Designing a minibinder for a DUF2835 protein

A binder for the DUF2835 domain-containing protein from Gammaproteobacteria faces a chemically mixed surface. Small hydrophobic side chains on strands and a helix lie among serines, amides and backbone groups. Covering the greasy parts also takes water away from their polar neighbours, which then need new partners.

The target sequence is: MNNTTTNSTYYFFSINVPYSQCEALYSPSAPNVVLVADNGVKVQVPTSRLRQFITSQGVKGRFRMTVNAQLKIVAFERVR

The starting design, an 80-residue minibinder, is: MKETPGEFITENDDGTVTVTIFAVVTDDPEYKRRVRRRLRRRARRVAKRYIGEGFELLYDHAFELNNVLQHTLTFKRKKQ

Folding the sequences together gives this model.
Amino acid sequence: MNNTTTNSTYYFFSINVPYSQCEALYSPSAPNVVLVADNGVKVQVPTSRLRQFITSQGVKGRFRMTVNAQLKIVAFERVR
Amino acid sequence: MKETPGEFITENDDGTVTVTIFAVVTDDPEYKRRVRRRLRRRARRVAKRYIGEGFELLYDHAFELNNVLQHTLTFKRKKQ
Repeated sequence: MNNTTTNSTYYFFSINVPYSQCEALYSPSAPNVVLVADNGVKVQVPTSRLRQFITSQGVKGRFRMTVNAQLKIVAFERVR
Repeated sequence: MKETPGEFITENDDGTVTVTIFAVVTDDPEYKRRVRRRLRRRARRVAKRYIGEGFELLYDHAFELNNVLQHTLTFKRKKQ
């Protein structure tokens, strides 16, 4: 059988967070943040995933989050 | 229809519990004010419940990020 039950799901986010809001990404009291994907789904994303993309302009761009069949986040990548 | 804030509950590795209460907002400042008030009311109820169950509130952090208002509460069980 060539079929598998392990398919990945992709969520896309358009993120435009000014640098002034990025302080929340370093708060130990908020290890995750809630984001809304393009399809309307509300998702908790670990702040560590977003911190990688902080620049002097904040976090800006379009991102793809990859979730495996066990609903674990396996990647969070800039696509633009 | 019941339009209540969303909620995630996370058990952290250090044994603390984080409750995240959230709502999606628009740019309308009056709408944001109403939603912030609703979130604060829900946060007070959550804190009262956990404190009554023997928890101590360690952190209380409210912020906006990418059009989501979020209110995080982190608790630890009090020593007897």

All structures and outcomes here come from computational prediction, so real binding may differ. Each mutant is made from the current lead, the best design so far, and compared with it.

The first mutant changes Glu64 to Asp on the binder's third strand, where the glutamate only grazes target Gln21. Predicted affinity falls, and the starting design remains the current lead. The shorter aspartate has the same charge and the same faint contact, so the contacts do not explain the loss.

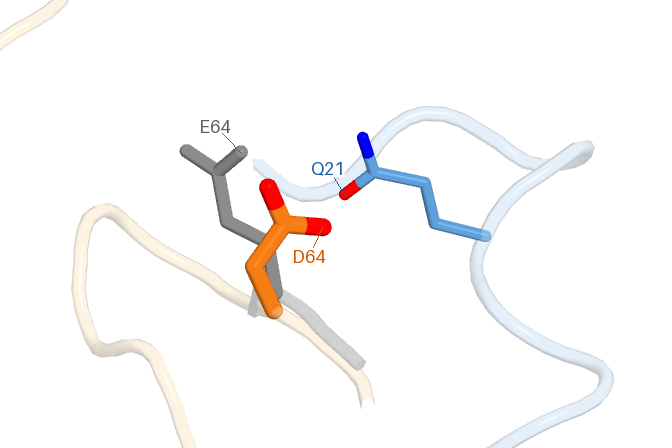
Binder Glu64 to Asp beside target Gln21, with the old side chain in gray, the new one in orange and the target in blue. Throughout, dashed lines are the polar contacts of just the one model drawn; some don't hold up in repeat predictions, and the text doesn't count them.

On the binder's fourth strand, Gln70 to Arg replaces an amide that rests against target Val33 and Val34 and hydrogen bonds to the Val34 backbone. Predicted affinity falls sharply. Arginine still touches Val33, but gives up Val34 and bonds to the target's Asn32 backbone. Binder Phe63 and Leu65 also lose target Val33 and Leu25, respectively. The longer, charged side chain probably cannot fit where glutamine does.

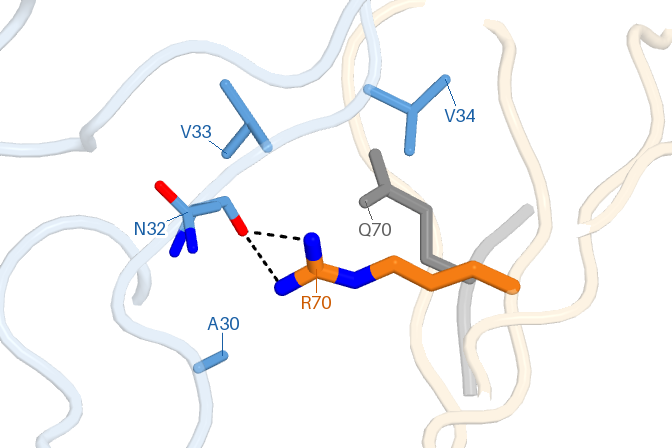
Binder Gln70 to Arg, with target Ala30, Asn32, Val33 and Val34.

Next comes Asn66 to Lys, in a binder loop. The asparagine hydrogen bonds to the target backbone at Ser14 and Asn16 and lies against Ile15 and Val17. The result is a large fall in predicted affinity. Lysine keeps only the Ser14 bond, and binder Leu65 loses target Leu25. An amide can both donate and accept hydrogen bonds, which likely suits this backbone better than a group that only donates.

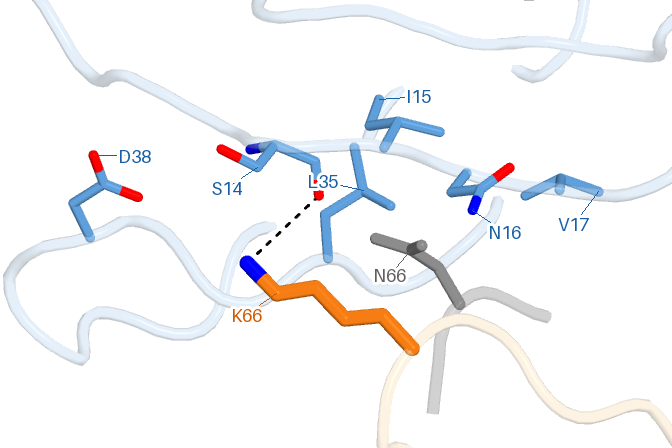
Binder Asn66 to Lys, with target Ser14, Ile15, Asn16 and Val17.

Leu65 to Gln changes a residue on the binder's third strand that nestles against target Val17 and Leu25. Predicted affinity drops steeply. Glutamine keeps Val17 and bonds to the target's Val34 backbone, but loses Leu25. Binder Gln70 trades packing against Val34 for a bond to the target's Asn32 backbone, and binder Asn66 loses target Ile15. The new hydrogen bonds apparently cannot repay the lost hydrophobic contact.

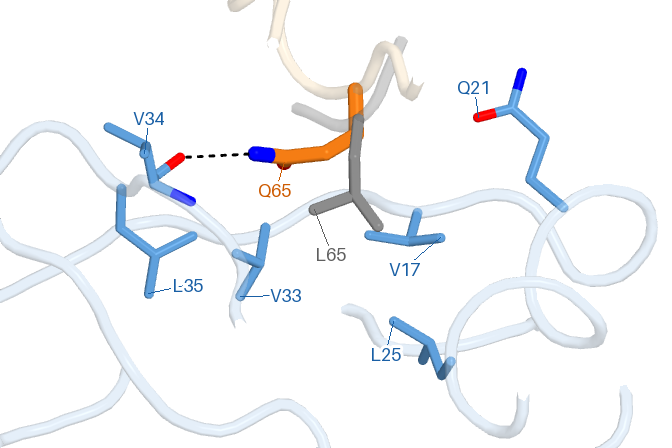
Binder Leu65 to Gln, with target Val17, Leu25 and Val34.

On the same strand, Phe63 to Tyr adds a hydroxyl to a ring that covers target Ala24, Ala30 and Val33. Predicted affinity holds about level, and the change is not kept. Tyrosine preserves those contacts and bonds to the target's Asn32 backbone, perhaps gaining only as much as it costs to take the hydroxyl out of water.

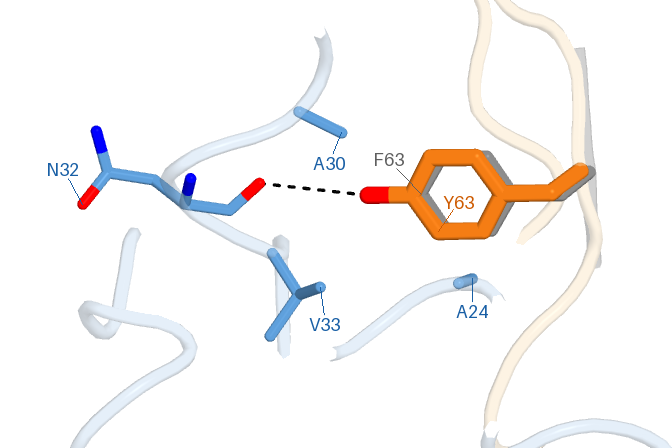
Binder Phe63 to Tyr, with target Ala24, Ala30, Asn32 and Val33.

Asn66 to Glu returns to the binder loop residue that bonds to the target backbone at Ser14 and Asn16. For this mutant, predicted affinity falls. Glutamate keeps the Asn16 bond and touches target Ile15, Asn16, Val17 and Leu35, but the Ser14 bond is gone. A carboxylate only accepts hydrogen bonds, so like lysine it seems to do just part of the amide's job.

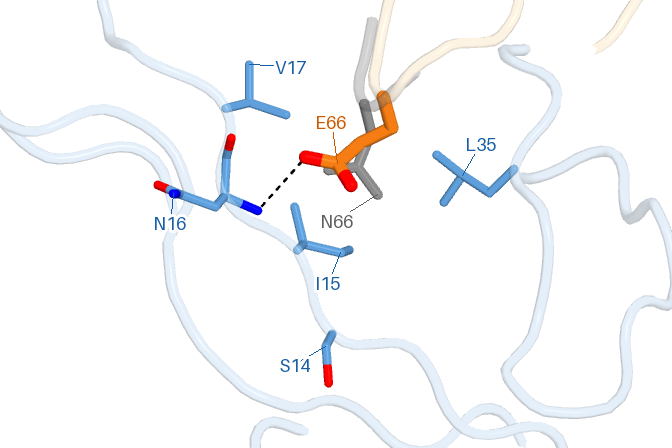
Binder Asn66 to Glu, with target Ser14, Ile15, Asn16, Val17 and Leu35.

Val24 to Ala trims a side chain on the binder's second strand that only brushes target Val36 and Lys42. There is little change in predicted affinity, and valine stays. Alanine still skims Val36, and the position probably contributes little either way.

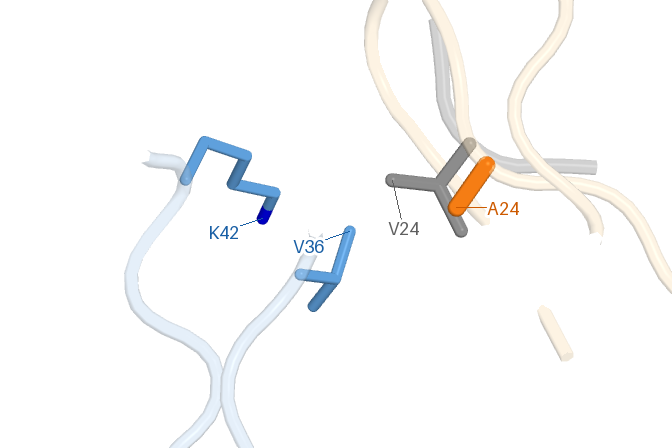
Binder Val24 to Ala, with target Val36 and Lys42.

On the binder's fourth strand, Val68 to His replaces a side chain that sits against target Val34. Predicted affinity falls a long way. Histidine touches target Val36 instead, while binder Thr20 gains a hydrogen bond to target Gln44 and binder His61 meets target Ser29 and Ala30. The larger, more polar ring likely spoils a close fit between the valines.

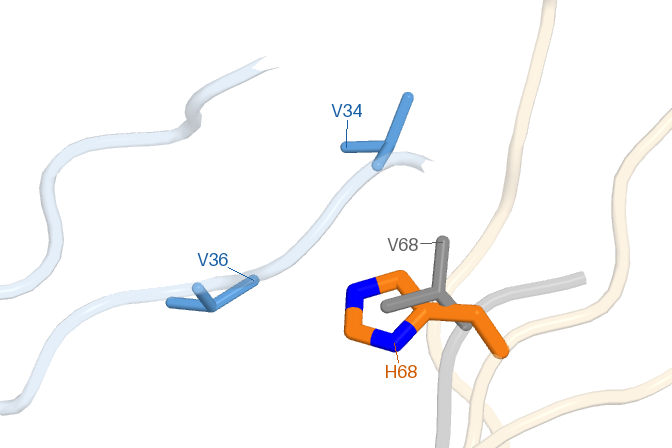
Binder Val68 to His, with target Val34 and Val36.

Val68 to Arg puts a long, charged side chain at that same contact with target Val34. Again the fall in predicted affinity is large. The prediction gives no reliable arrangement from which to read new contacts, though the result fits a need for something small and hydrophobic here.

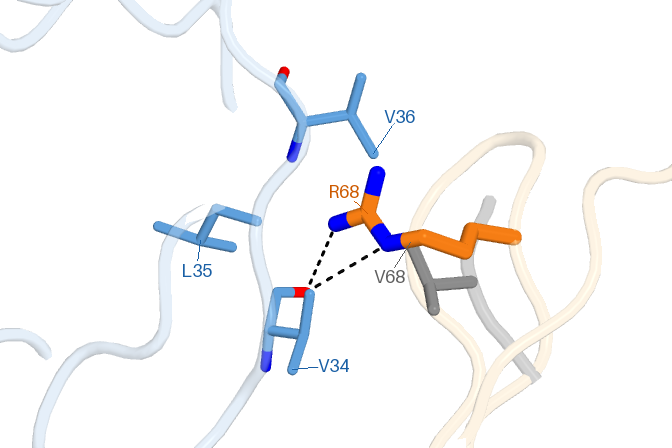
Binder Val68 to Arg, with target Val34, Leu35 and Val36.

With Gln70 to Lys, the binder exchanges the amide that touches target Val33 and bonds to the Val34 backbone for an amine. Predicted affinity falls heavily. The modelled complex is too uncertain to interpret, but as with arginine, a long positive side chain seems a poor substitute for glutamine.

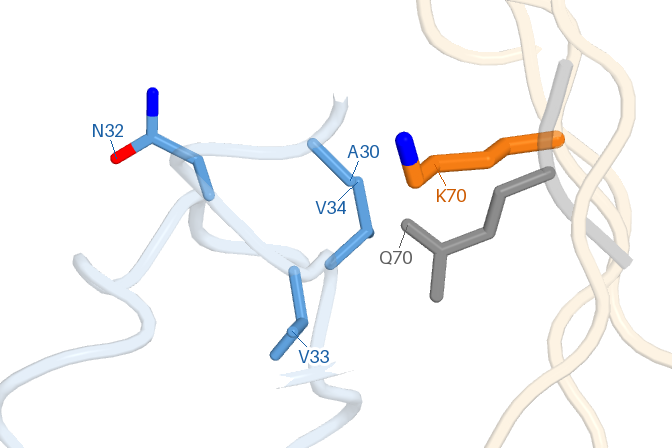
Binder Gln70 to Lys, with target Ala30, Asn32, Val33 and Val34.

His61 to Lys, on the binder's third strand, replaces a ring that leans on target Ala24 and hydrogen bonds to Ser27. Predicted affinity rises sharply, and this mutant becomes the current lead. Lysine lies along target Ser27, Ser29 and Ala30, while binder Gln70 gains a bond to the target's Asn32 backbone and stops packing against Val34. A flexible chain may follow this target loop more easily than a rigid ring.

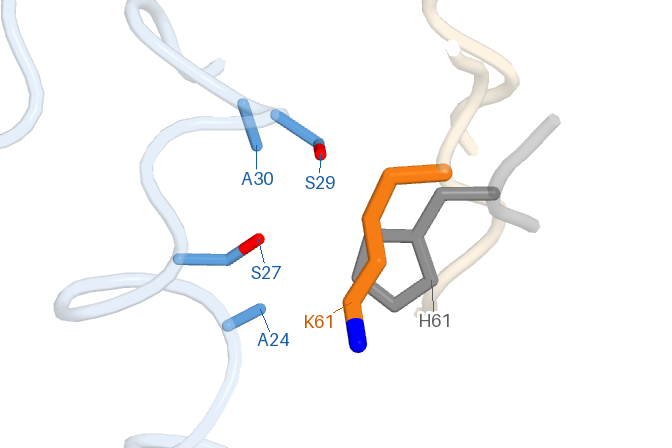
Binder His61 to Lys, with target Ala24, Ser27, Ser29 and Ala30.

Lys61 to Tyr then changes the binder lysine lying along target Ser27, Ser29 and Ala30. Predicted affinity falls, so lysine stays. Tyrosine touches the same residues plus target Ala24, but binder Gln70 returns to its earlier packing and loses the bond to target Asn32. Both rings tried here go with that arrangement, suggesting that they seat the neighbouring strand less favorably.

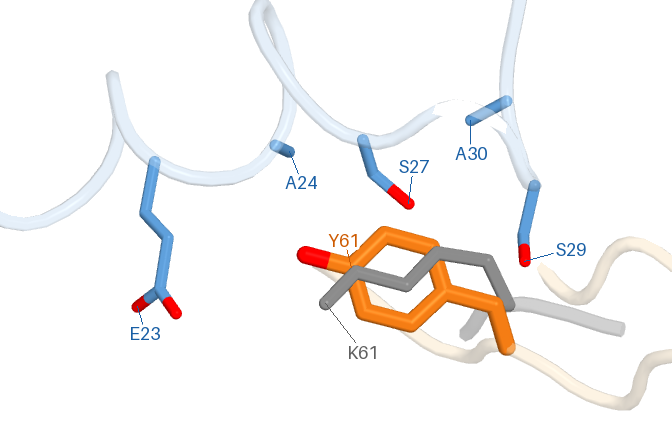
Binder Lys61 to Tyr, with target Ala24, Ser27, Ser29 and Ala30.

Phe63 to Leu puts a smaller hydrophobic group where the binder covers target Ala24, Ala30 and Val33. Predicted affinity is essentially unchanged, and the current lead keeps phenylalanine. Leucine reaches only Ala24. Binder Lys61 loses target Ser27, and the backbone of binder Asn66 loses a hydrogen bond to target Gln21. Binder Thr72 picks up target Ala30, however, which may help compensate.

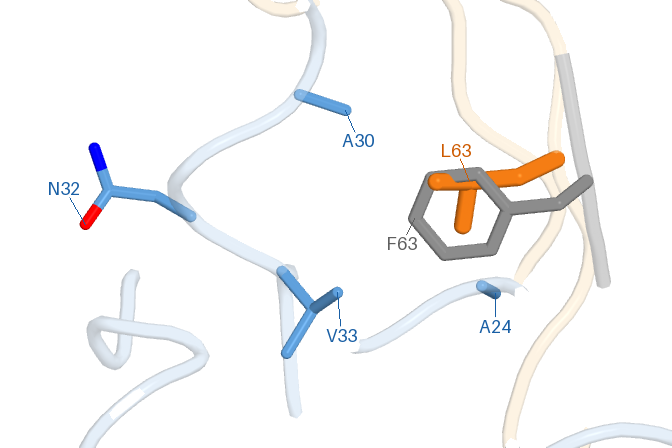
Binder Phe63 to Leu, with target Ala24, Ala30, Asn32 and Val33.

On the binder's first strand, Phe8 to Tyr alters a ring resting on target Val34, Val43 and Gln44. This brings a fall in predicted affinity. Tyrosine bonds to the target's Lys42 backbone but loses Val43, and binder Asn66 loses its bond to target Gln21. Accommodating the hydroxyl may pull the ring out of its hydrophobic seat.

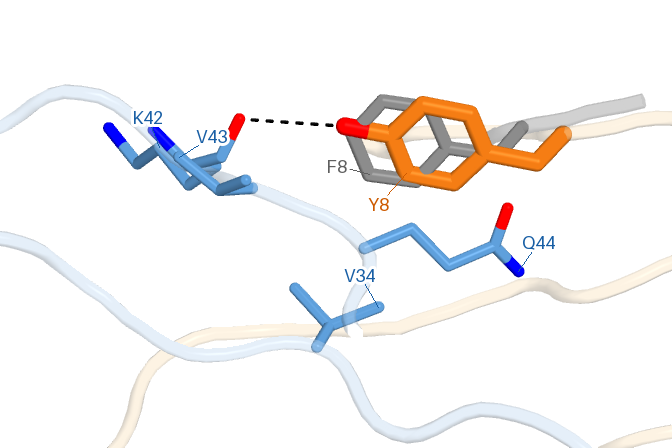
Binder Phe8 to Tyr, with target Val34, Lys42, Val43 and Gln44.

Glu64 to His revisits the binder position that only just reaches target Gln21. Predicted affinity falls steeply. Histidine's contact is equally faint, while binder Lys61 loses target Ser27, binder Asn66 loses its bond to Gln21, and binder Thr72 gains target Ala30. The same shifts come with Phe63 to Leu at no clear cost, so they leave this result unexplained.

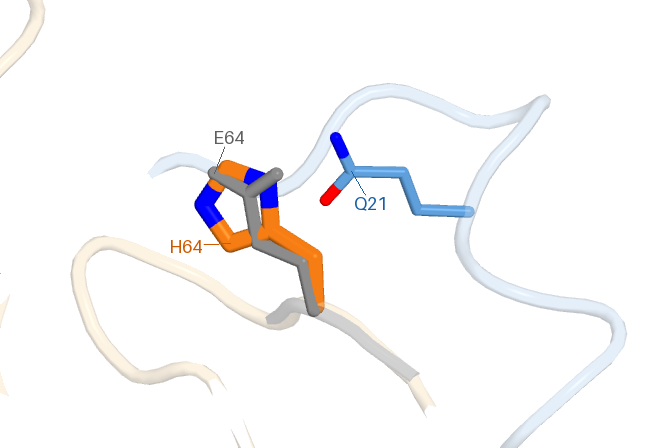
Binder Glu64 to His, with target Gln21.

Gly6 to Glu adds a side chain at a binder loop position with no lasting contact with the target. Predicted affinity rises, and the change joins Lys61 in the current lead. Glutamate makes no consistent contact either. Elsewhere, binder Thr72 gains target Ala30 and binder Lys61 leaves target Ser27 and Ser29. The contacts give no clear cause, though an indirect effect of loop shape or charge is possible.

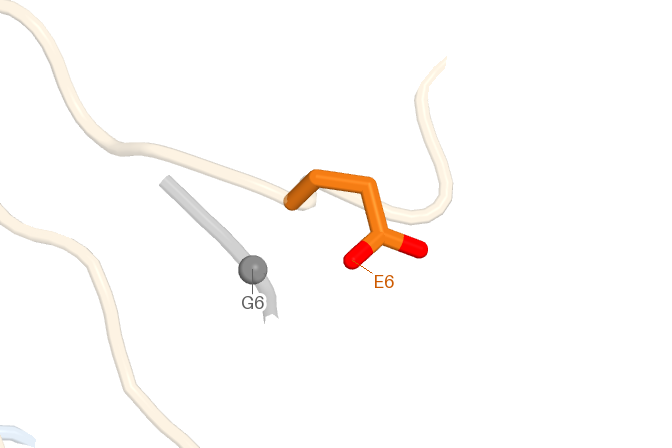
Binder Gly6 to Glu, with no target residue near enough to be drawn.

Thr20 to Ile, on the binder's second strand, replaces a side chain that hydrogen bonds to target Gln44. Predicted affinity hardly moves, and threonine stays. Isoleucine rests against Gln44 instead, so packing seems to be a roughly even trade for the bond.

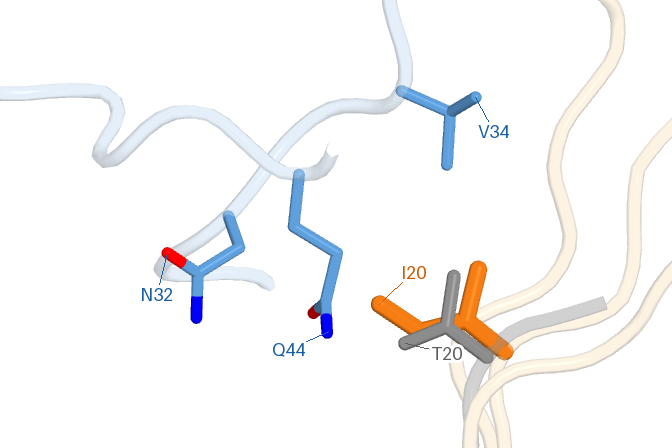
Binder Thr20 to Ile, with target Asn32, Val34 and Gln44.

The best design overall carries His61 to Lys and Gly6 to Glu. Its predicted affinity is far above that of the start, and its interface is modelled with confidence.

Its sequence is: MKETPEEFITENDDGTVTVTIFAVVTDDPEYKRRVRRRLRRRARRVAKRYIGEGFELLYDKAFELNNVLQHTLTFKRKKQ

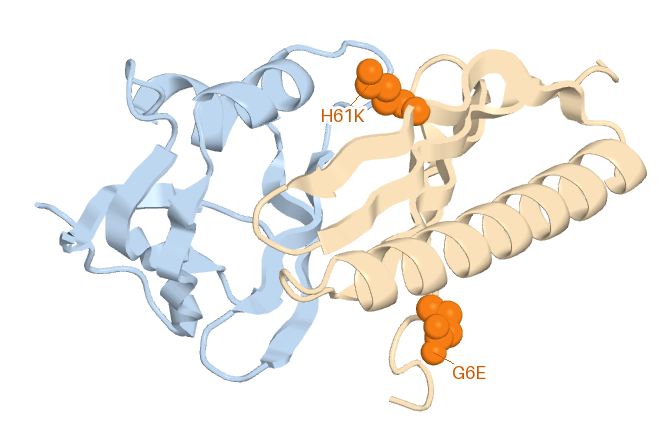
The whole final complex, with the target in pale blue, the binder in pale orange and the changed side chains, Glu6 and Lys61, as orange spheres.

Against this target, the predictions favor well-fitted hydrophobic side chains alongside neutral amides that bond to backbone. Binder Phe8 and the compact Val68 cover target Val34, as does the untested binder Phe22, while binder Leu65 covers target Val17 and Leu25. Binder Asn66 holds the target backbone at Ser14 and Asn16, and binder Gln70 holds it at Asn32 and Val34. At binder position 61, flexible lysine is favored over histidine or tyrosine. Glutamate is favored at binder positions 6 and 64 despite little or no direct contact, while positions 20, 24 and 63 tolerate the changes tried.

The predictions argue against charged replacements for the binder's Asn66 and Gln70, bulky polar groups at position 68, and added polarity at positions 8 and 65, even where it creates a new hydrogen bond.